Scientist: A tyrosine stands on one of the target's helices, in a site shared with an isoleucine and a phenylalanine. The target is a TNase-like domain-containing protein from Enterovibrio: MSFMSWAESTIHQFPATLVKVVDGDTFRMLLEVYPRQFNEVDVRLYGIDAPESRRGSKQGMPIPECEIELGKAVTQHIDSILDNADSLMVNNIDPSKTKFAGRIVGDVWFESDGIEMSVAEYLLEQNLVVPYYGGKRSIWDCDQITR

The starting binder is a nanobody, numbered sequentially rather than by an antibody scheme: QVQLQESGGGLVQAGGSLRLSCAASGNIFSIFGYGWYRQAPGKERELVASIWVLDRTNYADSVKGRFTISRDNAKNTVYLQMNSLKPEDTAVYYCAAARSNYRGDAYRRESVYDYWGQGTQVTVSS

Structure prediction before any mutation:
Amino acid sequence: MSFMSWAESTIHQFPATLVKVVDGDTFRMLLEVYPRQFNEVDVRLYGIDAPESRRGSKQGMPIPECEIELGKAVTQHIDSILDNADSLMVNNIDPSKTKFAGRIVGDVWFESDGIEMSVAEYLLEQNLVVPYYGGKRSIWDCDQITR
Amino acid sequence: QVQLQESGGGLVQAGGSLRLSCAASGNIFSIFGYGWYRQAPGKERELVASIWVLDRTNYADSVKGRFTISRDNAKNTVYLQMNSLKPEDTAVYYCAAARSNYRGDAYRRESVYDYWGQGTQVTVSS
Repeated sequence: MSFMSWAESTIHQFPATLVKVVDGDTFRMLLEVYPRQFNEVDVRLYGIDAPESRRGSKQGMPIPECEIELGKAVTQHIDSILDNADSLMVNNIDPSKTKFAGRIVGDVWFESDGIEMSVAEYLLEQNLVVPYYGGKRSIWDCDQITR
Repeated sequence: QVQLQESGGGLVQAGGSLRLSCAASGNIFSIFGYGWYRQAPGKERELVASIWVLDRTNYADSVKGRFTISRDNAKNTVYLQMNSLKPEDTAVYYCAAARSNYRGDAYRRESVYDYWGQGTQVTVSS
């Protein structure tokens, strides 16, 4: 039996409160991991890579300004969504990647007006992030961004 | 679940201006894309303008330069500013909302929009 299905994983959901949106794929959250026990962790969204929001290099090349602008806009957009959500949940935590310095990899869900959505799936549907499962990170195309 | 209410239609002389408003209910206004459609008598309903997350916009060729779509997330409202109106702009104007989107020309298909308003009449006299 798969314990990884959404319906079967509902008993493994952790209610969460947003502390800070760190960037487009990483959120600092306060998780209720046991009744009235809370952990503050950085939750890295599984399966996506967000545009960089800070200067630096990627694959030996400077990060384009258009990518940084998009990354900041995506971060601000997520901050608004999560601040206005009725509730937040974290599930599907990858235990193989959870054992360091208050950082976990998993899924974040928000609920607003009776509608539940995965943050990662929402961002993919809006073409604000790209799929990512390890390996070579994407370089964002400024021509597509500015159109 | 989402309710859309258009306002601001009416009778206006050619060359004039109107601003249409579409008020959306609920806390989820900012996660949707929005479109304005219009339908003249005897014609198919057509996309006029759309606005998406991060304020990306699209316009029909027939309205480019004359119409401007915008949104105000604090008021949960989408606007269509219509300038230099022509008799050919006479139609019922509808606000529509989409939970999901497609890239390319998919925004033009009515079936991608999940919620629709009741419409507001715009009549442009010569």

Colleague: That tyrosine is target Y122, and its partners are I81 and F110. Every structure and outcome here is a prediction, with nothing measured in a lab.

Scientist: Take R56L+N101Q on the binder. R56 in CDR2 grazes target Q126, and N101 in CDR3 rests against it.

Colleague: That ranks worse than the start, our template, and has no reliable pose. Either substitution could be responsible.

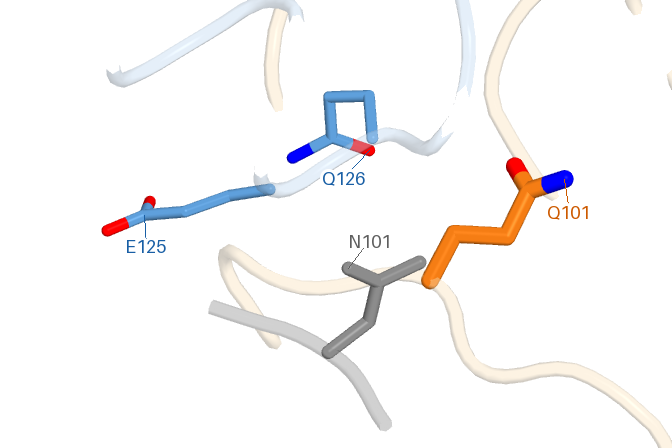
N101Q near target E125 and Q126, with the old side chain gray, the new one orange and target residues blue. Throughout, dashed lines are the polar contacts of just the one model drawn; some don't hold up in repeat predictions, and the text doesn't count them.

Scientist: And I31T+L54F? I31 in CDR1 contacts target I81, F110 and Y122, with a backbone hydrogen bond to Y122. L54 in CDR2 lies against target A73, H77 and L128.

Colleague: The pair is predicted to be harmful, leaving the binding mode uncertain. Threonine may be too polar for its site, or phenylalanine too bulky.

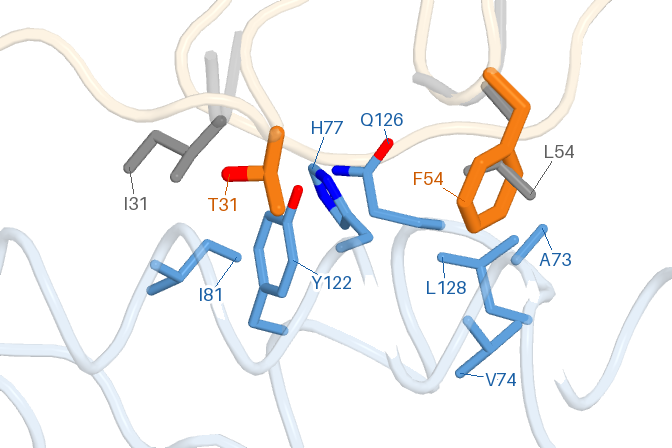
I31T+L54F laid onto the template's pose, near target A73, H77, I81, Y122 and L128.

Scientist: What about R99D? This CDR3 arginine only brushes target M117, E125 and Q126.

Colleague: It ranks worse, with no dependable pose. A negative charge near target E125 may be unwelcome.

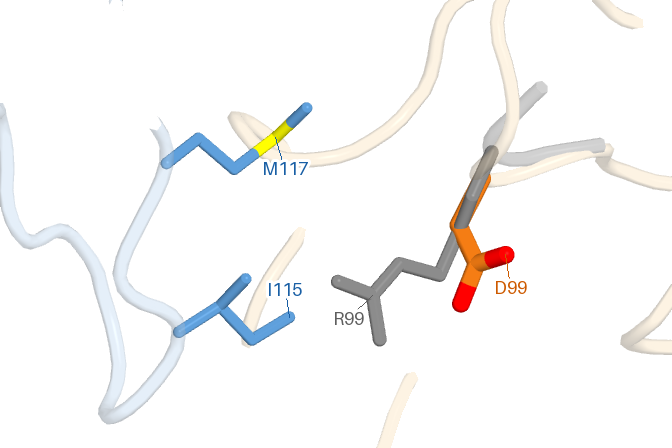
R99D laid onto the template's pose, near target I115 and M117.

Scientist: How does I31L fare, at the residue touching target I81, F110 and Y122?

Colleague: It ranks far better and becomes the template. The partners and backbone hydrogen bond are unchanged, so contacts alone don't explain it. Leucine branches farther from the backbone and may fit this hydrophobic patch more comfortably.

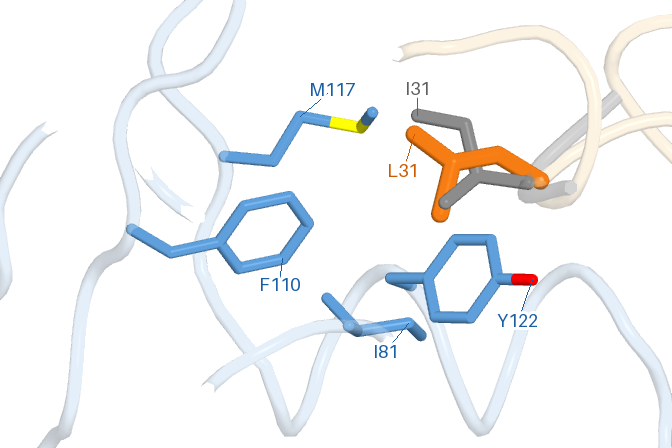
I31L among target I81, F110, M117 and Y122.

Scientist: Consider N101I. In this template, N101 packs against target Q126 and makes backbone hydrogen bonds with E125 and N127.

Colleague: That is predicted to be harmful. Isoleucine only skims target E125 and Q126, and both bonds disappear, although binder R56 and S100 gain contacts. Asparagine probably suits the loop shape those bonds require.

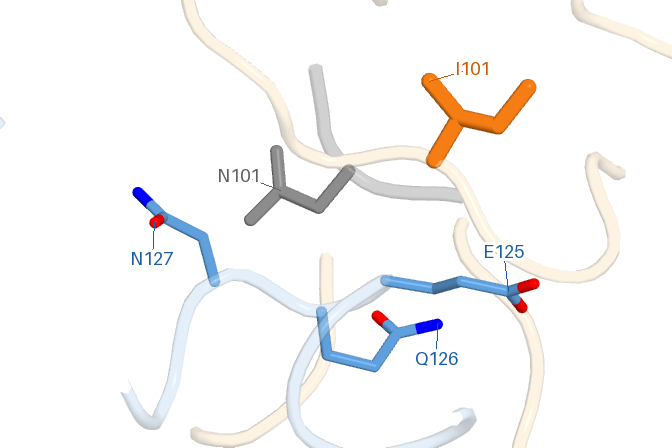
N101I beside target E125, Q126 and N127.

Scientist: And L31N+V53P? L31 occupies the patch at target Y122, while V53 in CDR2 meets target H77 and Q126.

Colleague: The design ranks far worse, and no convincing pose emerges. Asparagine puts a polar group among hydrophobic ones, and proline could distort CDR2, but their effects can't be separated.

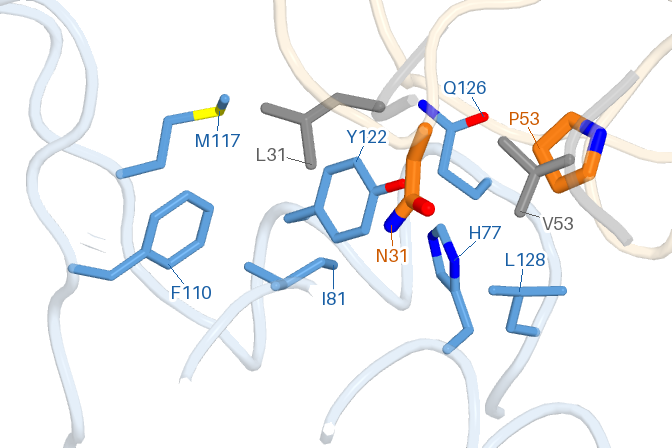
L31N+V53P laid onto the template's pose, near target H77, I81, F110, Y122 and Q126.

Scientist: What does S30R+S100R do? S30 in CDR1 hardly reaches target H77 and Y122, and S100 in CDR3 hardly reaches target E125 and Q126.

Colleague: It ranks better, so both enter the template. R30 hydrogen-bonds to target S80 and packs against S80 and N84, while R100 lies along target E125. The longer side chains apparently span gaps that serine leaves open, though neither earns sole credit.

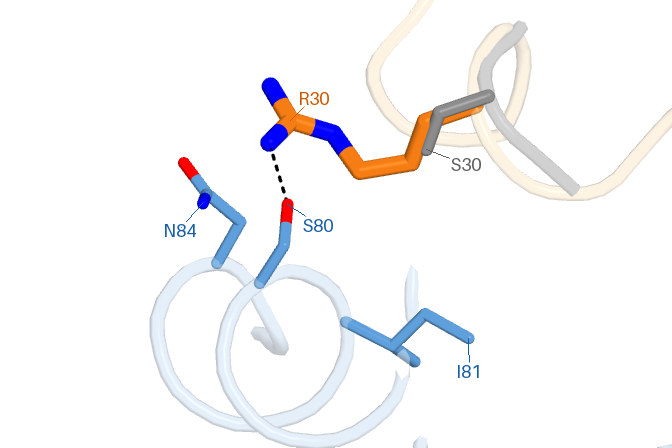
S30R beside target S80, I81 and N84.

Scientist: Then I28T+R56E+R103L. I28 in CDR1 contacts target S112 and I115, with a backbone hydrogen bond to D113. R56 grazes target T146 and R147, and R103 in CDR3 rests on target N127.

Colleague: Together they are predicted to be helpful, and they carry forward. T28 keeps only target S112, E56 settles against T146, and L103 retains N127. Binder N27 gains a hydrogen bond to the backbone of target N84. Reversing the charge near target R147 may help, but that substitution isn't isolated.

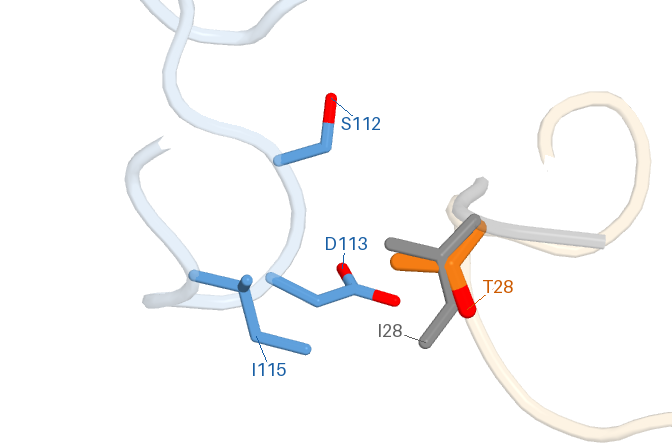
I28T near target S112, D113 and I115.

Scientist: How about T28A+R30Y? T28 touches target S112, and R30 engages target S80 and N84.

Colleague: It ranks worse. A28 only brushes target I115, and Y30 packs against target I81 and N84 without the S80 hydrogen bond. Binder N27 also loses its bond to N84. Those polar links plausibly help position CDR1.

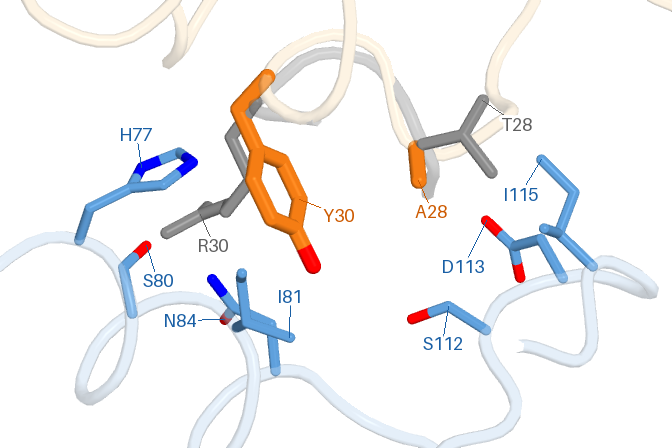
T28A+R30Y near target S80, I81, N84, S112 and I115.

Scientist: And L31F, where leucine meets target I81, F110 and Y122?

Colleague: That is predicted to be harmful. Phenylalanine keeps those partners and the backbone bond, and adds target S112, while binder T28 picks up I115. Despite the extra contact, the rigid ring probably fits less well than leucine.

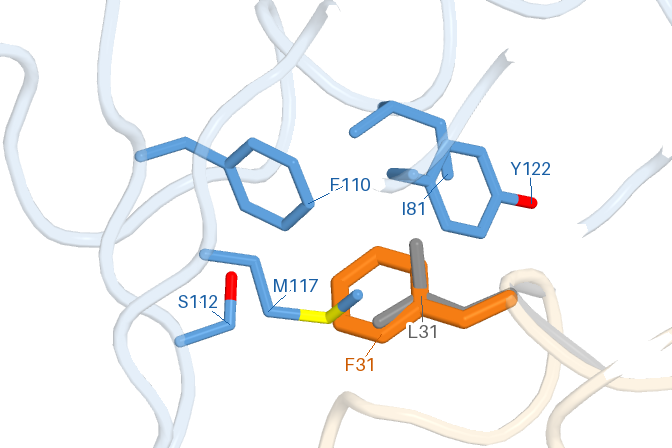
L31F among target I81, F110, S112, M117 and Y122.

Scientist: What happens with G26T? This CDR1 glycine sits just within reach of target D113.

Colleague: It ranks about the same, so the template keeps glycine. T26 hydrogen-bonds to target D113 and binder R30 gains I81, but binder N27 loses its bond to N84. The gains and loss may cancel.

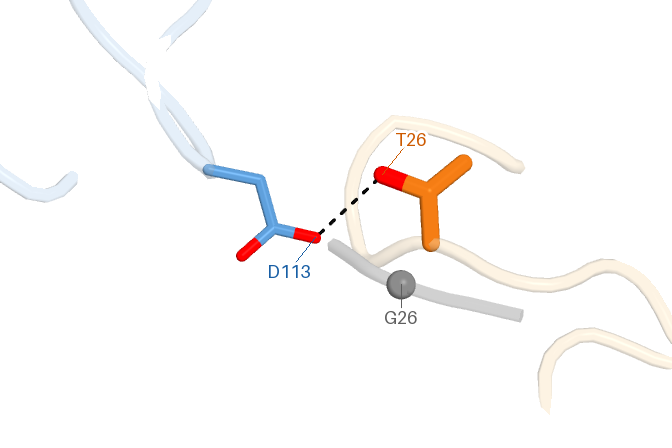
G26T beside target D113.

Scientist: Take N27D+F32L+R99E. N27 hydrogen-bonds to the backbone of target N84 and, through its own backbone, to D113. F32 in CDR1 has no consistent target contact, and R99's backbone bonds to target Q126.

Colleague: This ranks far worse, without a trustworthy pose. New acids near target D113 and E125 could be repelled, echoing R99D, though F32L might also unsettle the loop.

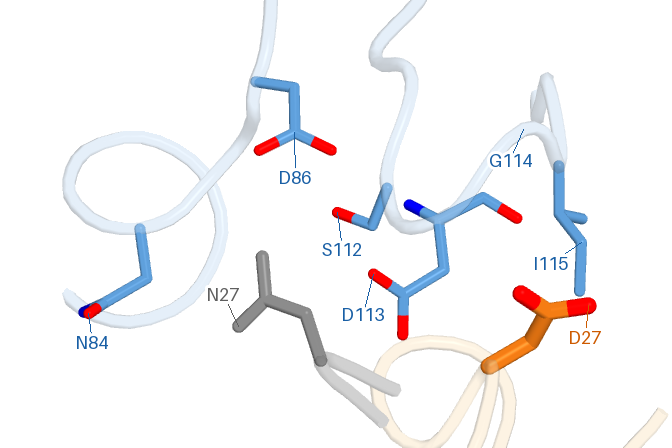
N27D laid onto the template's pose, near target N84, D86, S112 and D113.

Scientist: And E56S+R100N? E56 rests on target T146, and R100 on target E125.

Colleague: The combination is predicted to be harmful. N100 still touches target E125, but S56 has no stable partner. Binder V53 loses target Q126, and binder L54 loses V74. A loosened CDR2 or the missing positive charge could account for it.

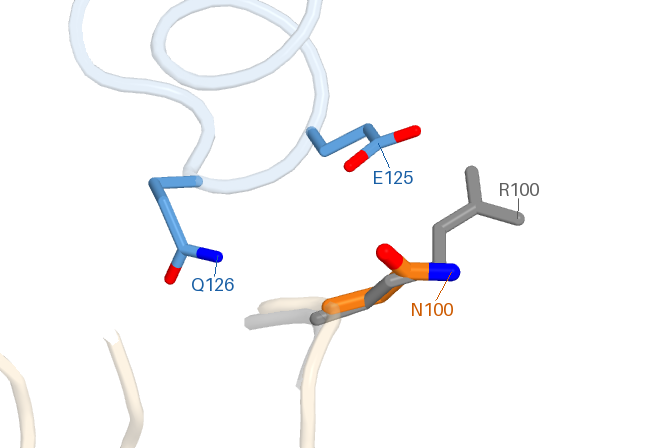
R100N beside target E125 and Q126.

Scientist: What about R100L alone, again at target E125?

Colleague: It ranks far worse. Leucine still packs against E125, and binder R30 and N101 even gain contacts. Touching that glutamate seems insufficient: a hydrophobic side chain cannot complement its charge as arginine can.

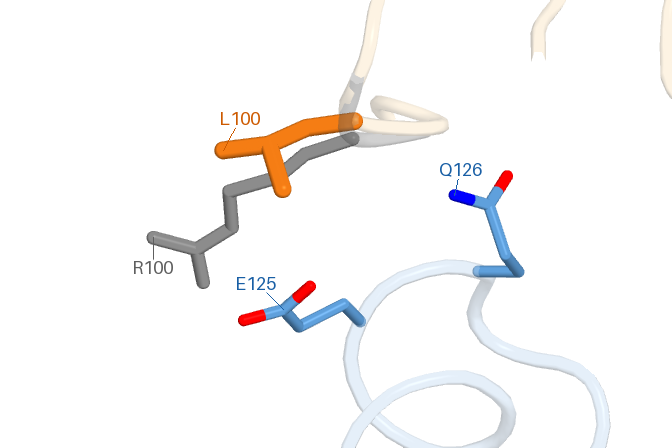
R100L beside target E125 and Q126.

Scientist: Consider N27S+R99T+R100K. N27 bonds to target N84 and D113, R99's backbone bonds to target Q126, and R100 lies along target E125.

Colleague: The set is predicted to be harmless but no improvement, so the template stands. S27 keeps only the D113 backbone bond, T99 keeps the Q126 bond, and K100 stays on E125. Binder V53 loses target Q126. Lysine preserves the positive charge, which fits the reading of R100L, and position 99 apparently accepts a neutral residue in this company.

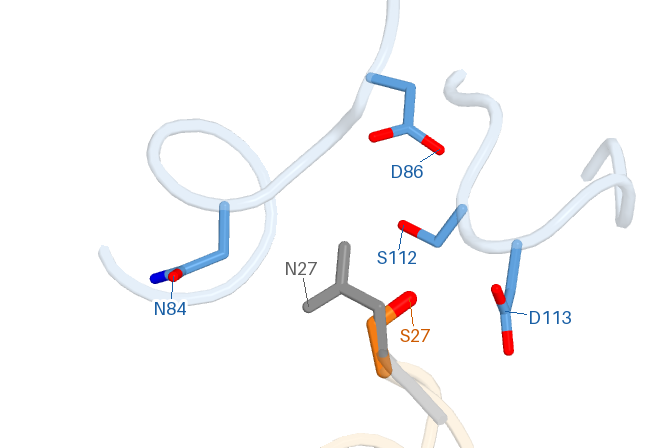
N27S near target N84, D86, S112 and D113.

Scientist: How does Y102F do? This CDR3 tyrosine only skims target N127.

Colleague: It ranks about level and isn't carried forward. Phenylalanine skims N127 too, suggesting that the hydroxyl contributes little.

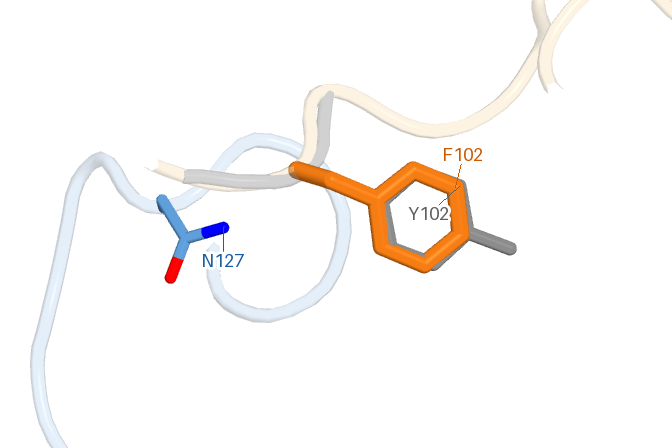
Y102F beside target N127.

Scientist: And R99N+N101P+Y102L? R99's backbone bonds to target Q126, N101 engages target E125, Q126 and N127, and Y102 brushes N127.

Colleague: It ranks far worse, and the binder takes a different pose. N99 only grazes target Q126, P101 lands on target L70 and L128, and L102 has no lasting contact. Proline lacks a backbone NH and restricts loop shape, making it a plausible but unproven cause.

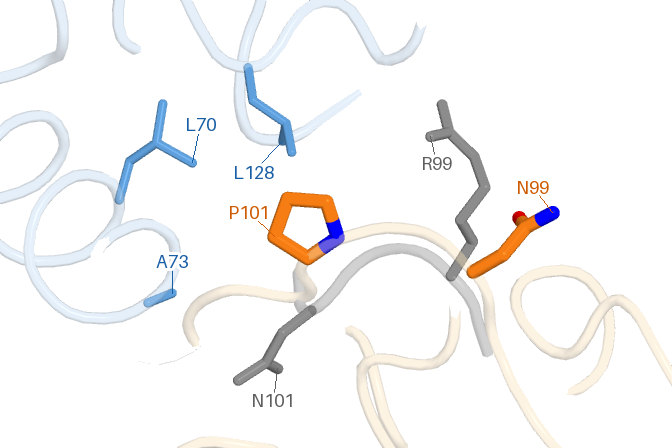
R99N+N101P near target L70, A73 and L128, with the old binder laid onto the new pose.

Scientist: Which design comes out best overall?

Colleague: The one carrying I28T+S30R+I31L+R56E+S100R+R103L. It ranks far better than the start, and its predicted interface is confident: QVQLQESGGGLVQAGGSLRLSCAASGNTFRLFGYGWYRQAPGKERELVASIWVLDETNYADSVKGRFTISRDNAKNTVYLQMNSLKPEDTAVYYCAAARRNYLGDAYRRESVYDYWGQGTQVTVSS

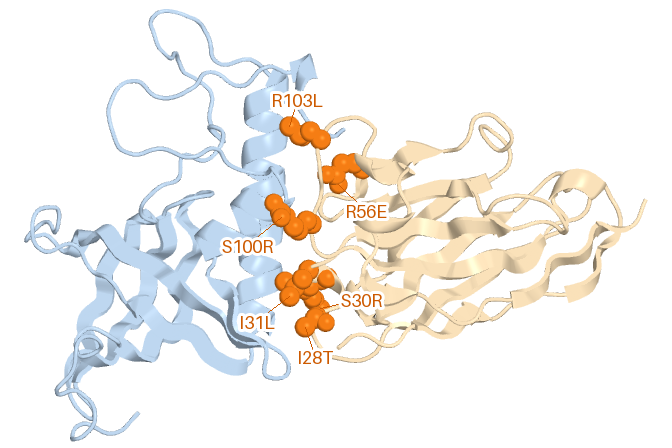
The final complex, with the target pale blue, the binder pale orange and side chains that differ from the start as orange spheres.

Scientist: So what does this target want from a binder?

Colleague: The predictions favor leucine at binder position 31, against target I81, F110 and Y122, over isoleucine or phenylalanine. They favor a long, positive side chain at 100 beside target E125, and asparagine at 101, where the backbone bonds to target E125 and N127.

The best design also has binder R30 reaching target S80 and N84, and hydrophobic V53 and L54 covering target H77 and L128. Binder T28, E56 and L103 line the edges, with support only as a group. Positions 26 and 102 tolerate the substitutions tried.

The predictions argue against aspartate at 99, leucine at 100 and isoleucine at 101. With less certainty, because the substitutions come in combinations, they also disfavor polar residues at 31, acids at 27, and proline at 53 or 101.